# An antibody against the GGDEF domain of CdgI

How can an antibody fit a surface where charged side chains lie among exposed hydrophobic ones? Covering nonpolar groups is favorable, but burying a charge without a partner is costly. This largely helical site on the GGDEF domain of CdgI, a probable diguanylate cyclase from Escherichia coli, poses that problem.

Target sequence: KDFCVMLVDINQFKRINAQWGHRVGDKVLVSIVDIIQQSIRPDDILARLEGEVFGLLFTELNSAQAKIIAERMRKNVELLTGFSNRYDVPEQMTISIGTVFSTGDTRNISLVMTEADKALREAKSEGGNKVIIHHI

Starting antibody Fv: VH: QVQLVQSGAEVKKPGASVKVSCKAFGYTFTDSLMHWVRQAPGQGLEWVGWIYVKYDVINYAQKFQGRVTMTRDTSISTAYMELSRLRSDDTAVYYCARQNLRVATVPLDVYWGQGTMVTVSS VL: DIQMTQSPSSVSASVGDRVTIACRASQSIDFQLNWYQQRPGKAPQLLIYAASNLQSGVPSRFSGSGSGTDFTLTINSLQPEDFATYYCQQDKGTSWTFGGGTKLEIK

Predicted structure:
Amino acid sequence: KDFCVMLVDINQFKRINAQWGHRVGDKVLVSIVDIIQQSIRPDDILARLEGEVFGLLFTELNSAQAKIIAERMRKNVELLTGFSNRYDVPEQMTISIGTVFSTGDTRNISLVMTEADKALREAKSEGGNKVIIHHI
Amino acid sequence: QVQLVQSGAEVKKPGASVKVSCKAFGYTFTDSLMHWVRQAPGQGLEWVGWIYVKYDVINYAQKFQGRVTMTRDTSISTAYMELSRLRSDDTAVYYCARQNLRVATVPLDVYWGQGTMVTVSS
Amino acid sequence: DIQMTQSPSSVSASVGDRVTIACRASQSIDFQLNWYQQRPGKAPQLLIYAASNLQSGVPSRFSGSGSGTDFTLTINSLQPEDFATYYCQQDKGTSWTFGGGTKLEIK
Repeated sequence: KDFCVMLVDINQFKRINAQWGHRVGDKVLVSIVDIIQQSIRPDDILARLEGEVFGLLFTELNSAQAKIIAERMRKNVELLTGFSNRYDVPEQMTISIGTVFSTGDTRNISLVMTEADKALREAKSEGGNKVIIHHI
Repeated sequence: QVQLVQSGAEVKKPGASVKVSCKAFGYTFTDSLMHWVRQAPGQGLEWVGWIYVKYDVINYAQKFQGRVTMTRDTSISTAYMELSRLRSDDTAVYYCARQNLRVATVPLDVYWGQGTMVTVSS
Repeated sequence: DIQMTQSPSSVSASVGDRVTIACRASQSIDFQLNWYQQRPGKAPQLLIYAASNLQSGVPSRFSGSGSGTDFTLTINSLQPEDFATYYCQQDKGTSWTFGGGTKLEIK
């Protein structure tokens, strides 16, 4: 049974809080969630995990579809935040996405989350605003 | 199911403005980008810009910045493109094209209107 | 801005022929390249998205390949309805950019 977990991190979020304050940072979080929520299917699972990191769970898709979906979410954030403060963001925002695709029945949530975090760190180390996908 | 119906052909003199409308059917109007693309006679496709309908967020191609205005009226599911200070080289067919922002539609979900001919002649 | 260079600008071919059309981006666009067909007097129609994926209803004689900066549209066994103009288009950036087009004419 195939599934996909994505971890999403808002690039430079600490700087946004430092420069504009936590009230603005909270509005940035809400705006990014709104864009992501509009991008996913009604039945897809989106959850805030910690700080500026969000988790998504997708089922019933293959690896090529997972890559396309992740890149479309990344692009939607970059595109829609770059052109007005209607989203209550002070500047164009981008996200980094670490993706784990599994074809197996994996019940070890710790392994899945560890691998997704590794993919996210890789995306950030390569300059951010990027999608990295790992298979398990 | 998805339909984009554009306003009729226009003939304008140089220096005038034109406002082309694009009425949407068969989808949630606010969950999309509306692109505008033009094509001069015998020429290729040229992107003019997009509007994100839900929040009135706009991105114009640099070539048109200062002359183009994109708007929408969500109560009648209609997008508009207005081009001012028209020149003869603005003669073209103007298309609207809807891009769905939901990633659940893995195939690219883009639909085009029928086009609106705008002729600018002295 | 990401520039798209399309070649050739025109090609003459016969029904049954195999035709290839090239598209080059000025910088990497990964897989974010689409191909459109435009018949005279009609709006463009999407043929291929994400470099190699056929849109629903597009005949299998069309195929796309490439990634990064270099992309190809291939039409096998041309049919009379395939004589049209073809455009590549990038959607990696915040804007769309089209190639200059390739007019496919009957020989």

All structures and binding changes here are computational predictions, not experimental observations. Numbering runs sequentially along each chain rather than following an antibody scheme. Antibody residues are marked VH or VL, and unmarked residues belong to the target. Each mutant is built on and compared with the parent, the best design so far.

## The helical face and its borders

What does VH Q99→E + VL T94→I do to the starting design?

Result: Predicted binding is reduced, and the parent stays. In the parent, VH Q99 in CDR-H3 has no lasting target contact, while VL T94 in CDR-L3 rests against L79 and F83. Isoleucine might seem suited to those hydrophobic neighbors, but the mutant cannot be placed reliably on the target, so contacts do not explain the loss.

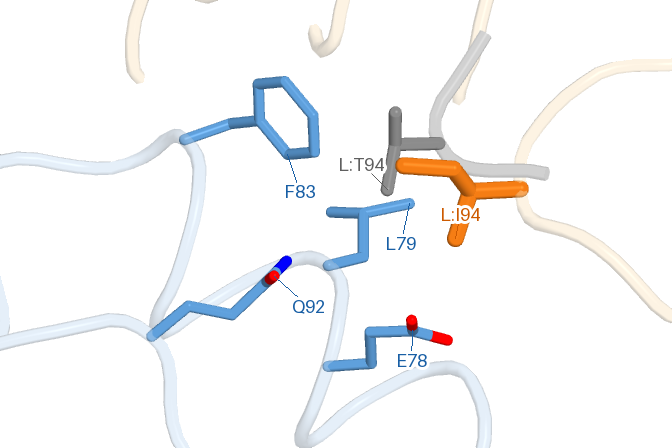
VL T94→I near E78, L79 and F83, with the old side chain gray, the new one orange and target residues blue. Here and below, any dashes link polar atoms that lie close in one sampled model; the description keeps to bonds found in a majority of the models.

How does VH Y52→L + VL D91→E fare?

Result: This is a predicted loss, and neither replacement is kept. VH Y52 in CDR-H2 hydrogen-bonds to Q38 and Y87 and lies against L80. VL D91 in CDR-L3 holds K75 through a salt bridge and a backbone hydrogen bond. The mutant's placement is uncertain, but leucine lacks tyrosine's hydroxyl, and the longer glutamate may misposition its charge.

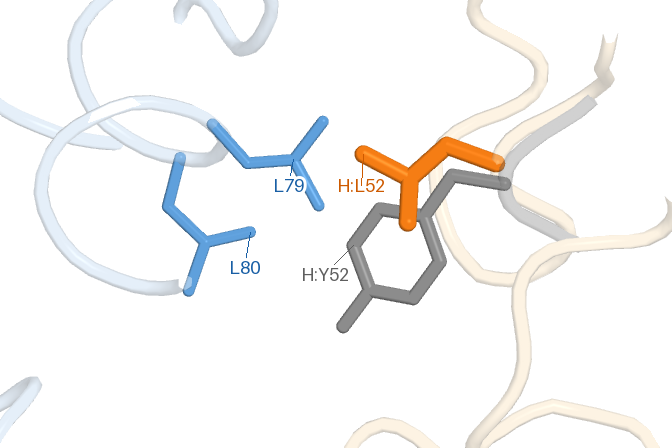
VH Y52→L near L79 and L80, with the parent superimposed on the mutant's pose.

What follows from VH L101→S + VL D30→W?

Result: Predicted binding is reduced, so the parent remains. VH L101 in CDR-H3 makes a backbone hydrogen bond to N76, and VL D30 in CDR-L1 has no consistent partner. Serine could loosen its loop, or tryptophan could be too bulky, but there is no dependable mutant complex to support either inference.

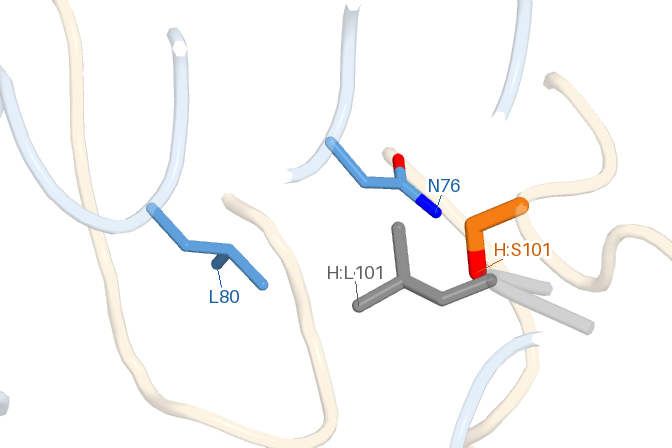
VH L101→S with N76 and L80.

What happens when CDR-L3 receives VL K92→Y + VL T94→W?

Result: A large predicted loss rules out the pair. It removes the positive charge of VL K92 from beside R74, which might be expected to ease repulsion, and puts a large ring where VL T94 meets L79 and F83. No well-defined binding arrangement emerges. Crowding by the aromatic side chains is one possible cause.

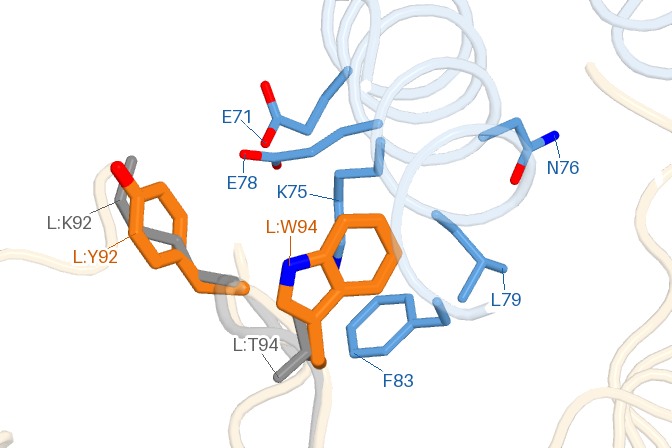
VL K92→Y + VL T94→W near E71, K75, L79 and F83, with the parent superimposed on the mutant's pose.

How does VH N59→I + VL F31→Q compare with the parent?

Result: Predicted binding is greatly reduced, and the starting design stays. VH N59 in CDR-H2 contacts F83, while the ring of VL F31 in CDR-L1 lies across K67, I68 and E71. Glutamine probably covers their nonpolar portions less well, although the mutant's position is unresolved and either replacement could be responsible.

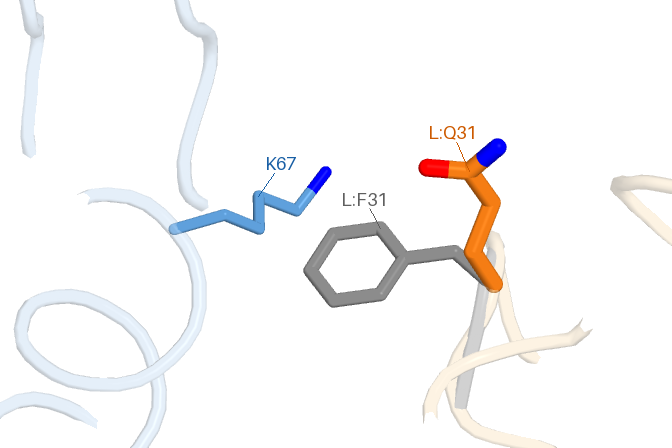
VL F31→Q beside K67, with the parent superimposed on the mutant's pose.

## The CDR-H3 tip and the charged patch

What is the effect of VH V103→T + VL Q32→M?

Result: Predicted binding is improved, and this mutant becomes the parent. VH V103 in CDR-H3 pairs its backbone with that of S39 and nestles among S39, I40, I69 and R72, whereas threonine only grazes S39 and R72. In CDR-L1, VL M32 still lies against E71 but lacks glutamine's hydrogen bond.

Those local changes do not explain a gain, which may arise elsewhere. VL D30 now forms a salt bridge with K130, VL Y49 meets I68, and VL K92 makes a backbone hydrogen bond to R74, although VH Y55 and VH V106 give up some contacts.

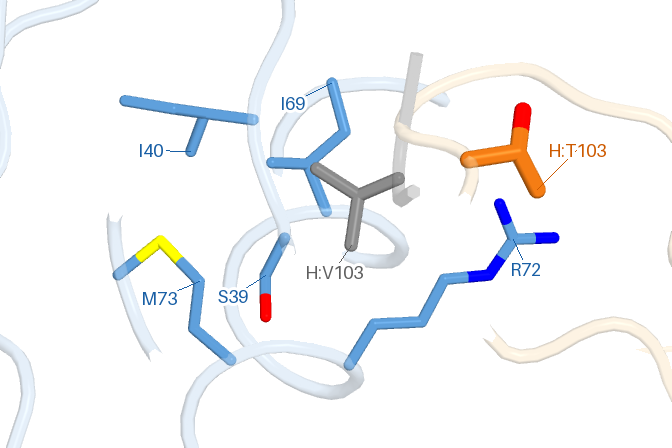
VH V103→T among S39, I40, I69, R72 and M73.

What does VL F31→S + VL K92→Q do?

Result: The predicted loss is large, and the pair is dropped. In the parent, VL F31 covers K67 and E71, and VL K92 leans on R74 despite their like charges. Serine removes the ring and glutamine removes the charge. No trustworthy complex is obtained, but a second large loss involving VL F31 suggests that its ring matters.

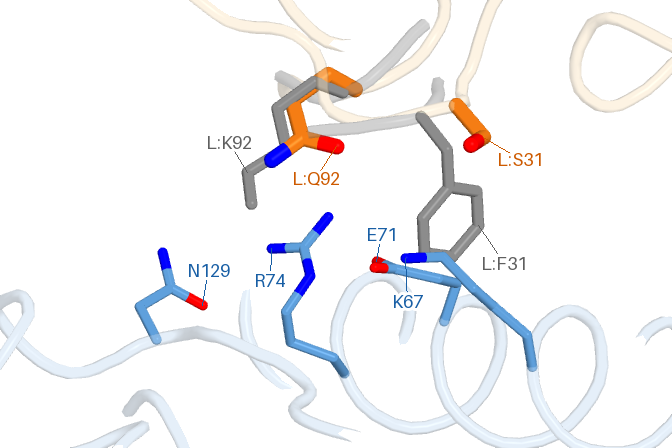
VL F31→S + VL K92→Q with K67, E71, R74 and N129.

How does the design respond to VH T105→N + VL K92→R?

Result: There is a predicted gain, and both replacements are carried forward. In CDR-H3, VH N105 exchanges threonine's backbone hydrogen bond to R72 for one to Q65 and also contacts R41. VL R92 retains lysine's contacts with R74 and adds a hydrogen bond to the N129 backbone, plausibly through arginine's longer reach and extra donors. The salt bridge between VL D91 and K75 is also regained, while VH A104 leaves R41. Neither replacement can be credited alone.

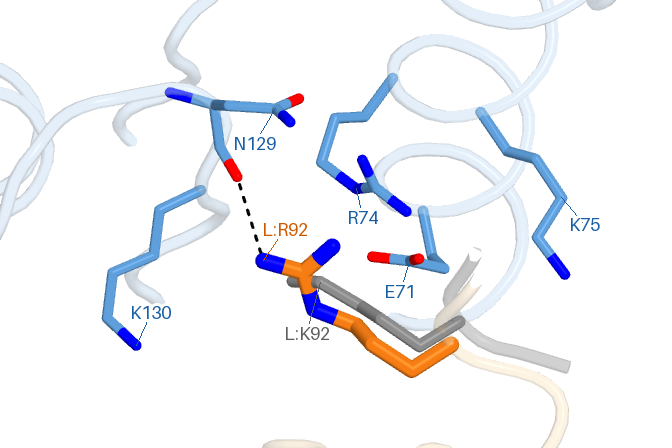
VL K92→R with E71, R74, K75, N129 and K130.

## CDR-H2 and the other contact loops

What comes of VH Y52→N + VH T103→V?

Result: Predicted binding is essentially unchanged, so the parent is retained. VH N52 contacts L80 as tyrosine does. The restored VH V103 keeps threonine's current backbone hydrogen bond to R72, recovers the backbone pairing with S39, and fits against S39, R72 and M73. Meanwhile, VH N105 loses R41 and Q65, so gains and losses may cancel.

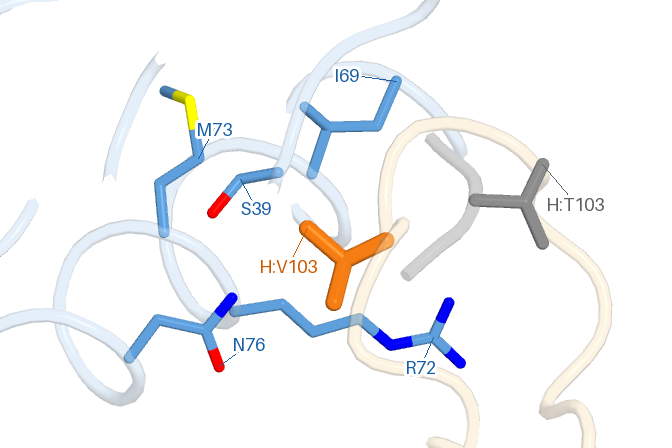
VH T103→V with S39, I69, R72, M73 and N76.

What happens with the smaller side chains of VH V57→A + VH N100→S?

Result: Predicted binding is about the same, and neither replacement is adopted. In CDR-H2, VH A57 keeps valine's contact with F83 but not with S84. In CDR-H3, VH S100 loses only a glancing touch on R72. The antibody shifts, giving VH Y52 a hydrogen bond to Q38 while VH N59 leaves F83, which suggests some room for adjustment here.

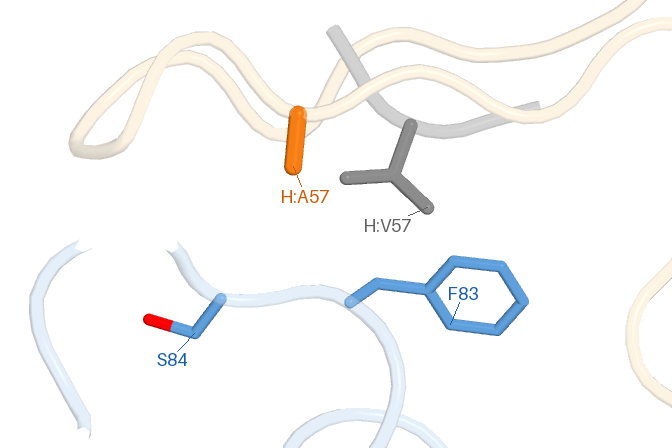
VH V57→A beside F83 and S84.

How does VL D30→Y + VL F31→E fare?

Result: Predicted binding is sharply reduced, and the parent stands. The pair removes both the acid that pairs with K130 and the ring that covers K67 and E71. The new glutamate might also repel E71, though the mutant's orientation is too uncertain to tell.

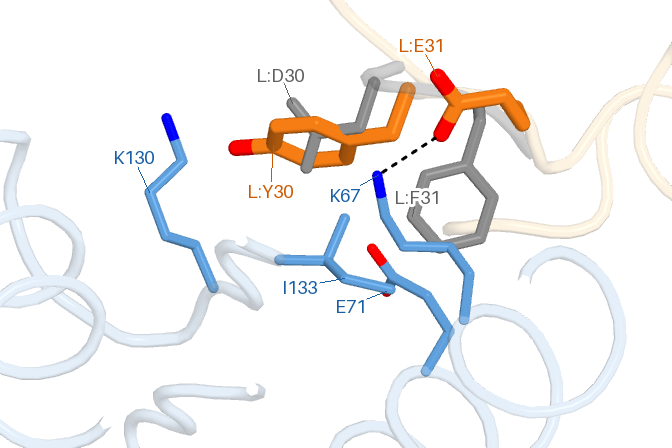
VL D30→Y + VL F31→E with K67, E71, K130 and I133.

What is the outcome of VH Y52→R + VL R92→Y?

Result: A predicted loss leaves the parent in place. VH R52 preserves the L80 contact and adds hydrogen bonds to Q38 and Y87. VL Y92 stays against R74 but loses the bond to N129. Elsewhere, VH Y55 leaves L80 and R86, and VH T103 loses its bond to R72. These losses may outweigh the new contacts.

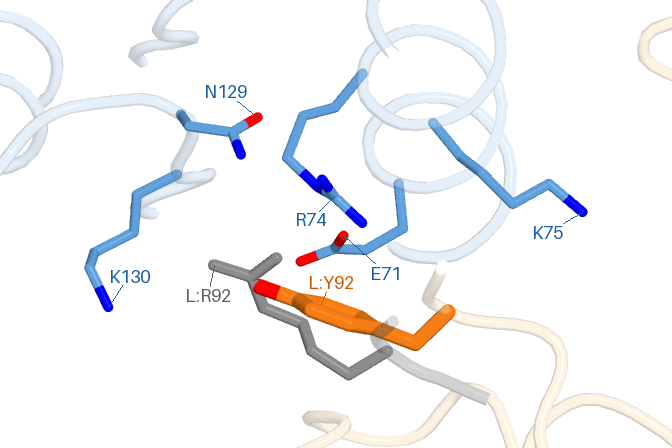
VL R92→Y with E71, R74, K75, N129 and K130.

## The VL flank and CDR-H3

What does VL N53→S + VL G93→Y change?

Result: Predicted binding is reduced, and the mutant is set aside. VL residue 53 in CDR-L2 only brushes A64 in either form. In CDR-L3, however, VL G93 makes a backbone hydrogen bond to K75, which tyrosine scarcely reaches. The antibody shifts and VH W50 loses L79, possibly because a ring does not fit in glycine's place.

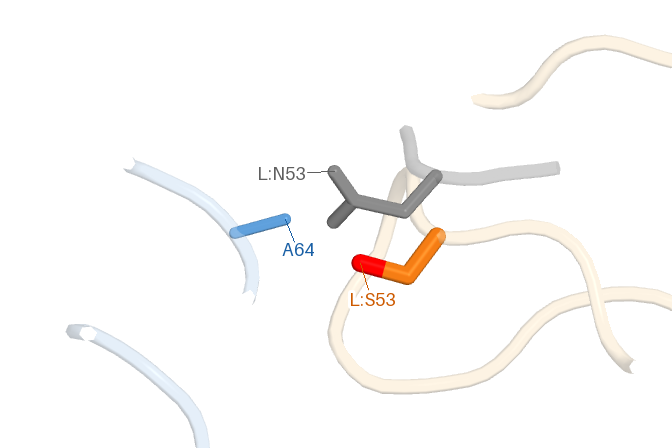
VL N53→S beside A64.

How does VH L101→Y + VH R102→N compare with the parent?

Result: The predicted gain is large, and both replacements are kept. VH Y101 lies against R72 and N76, in place of leucine's backbone hydrogen bond to N76. VH R102 only skims Q38, S39 and R72, whereas VH N102 makes a backbone hydrogen bond to R72. A broad ring and less positive charge near R72 may both help, but their effects are not separated.

Elsewhere, VH Y52 gains a hydrogen bond to N76 and VH K54 gains one to Q38, while VH W50 leaves F83 and VH T103 loses its bond to R72.

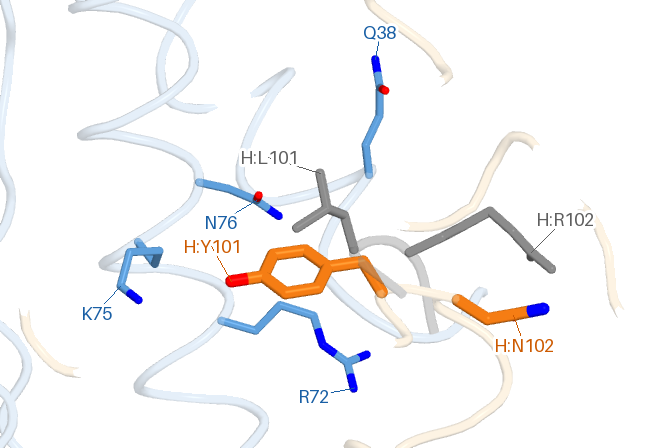
VH L101→Y + VH R102→N with Q38, R72, K75 and N76.

## The whole interface

The best design carries VH L101→Y + VH R102→N + VH V103→T + VH T105→N + VL Q32→M + VL K92→R. Its predicted binding is greatly improved over the start, and its interface is modelled with confidence.

Final sequence: VH: QVQLVQSGAEVKKPGASVKVSCKAFGYTFTDSLMHWVRQAPGQGLEWVGWIYVKYDVINYAQKFQGRVTMTRDTSISTAYMELSRLRSDDTAVYYCARQNYNTANVPLDVYWGQGTMVTVSS VL: DIQMTQSPSSVSASVGDRVTIACRASQSIDFMLNWYQQRPGKAPQLLIYAASNLQSGVPSRFSGSGSGTDFTLTINSLQPEDFATYYCQQDRGTSWTFGGGTKLEIK

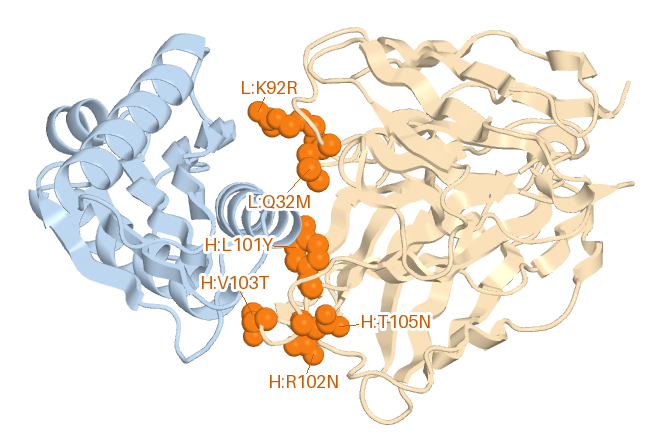
The final complex, with the target pale blue, the antibody pale orange and side chains that differ from the start as orange spheres.

On the charged patch, the predictions favor a ring at VL 31 against K67, aspartates at VL 30 and VL 91 for K130 and K75, and arginine at VL 92 reaching the N129 backbone. Around R72 and N76, they favor tyrosine at VH 101 together with neutral asparagine at VH 102. The hydrophobic L79, L80 and F83 are covered by CDR-H2 and the compact VL T94, with smaller side chains apparently tolerated at VH 52 and VH 57.

The predictions argue against polar replacements for VL F31 and against bulky aromatics at VL 30 or VL 92 through VL 94. Because every mutant changes two residues, each preference for a single position remains an inference.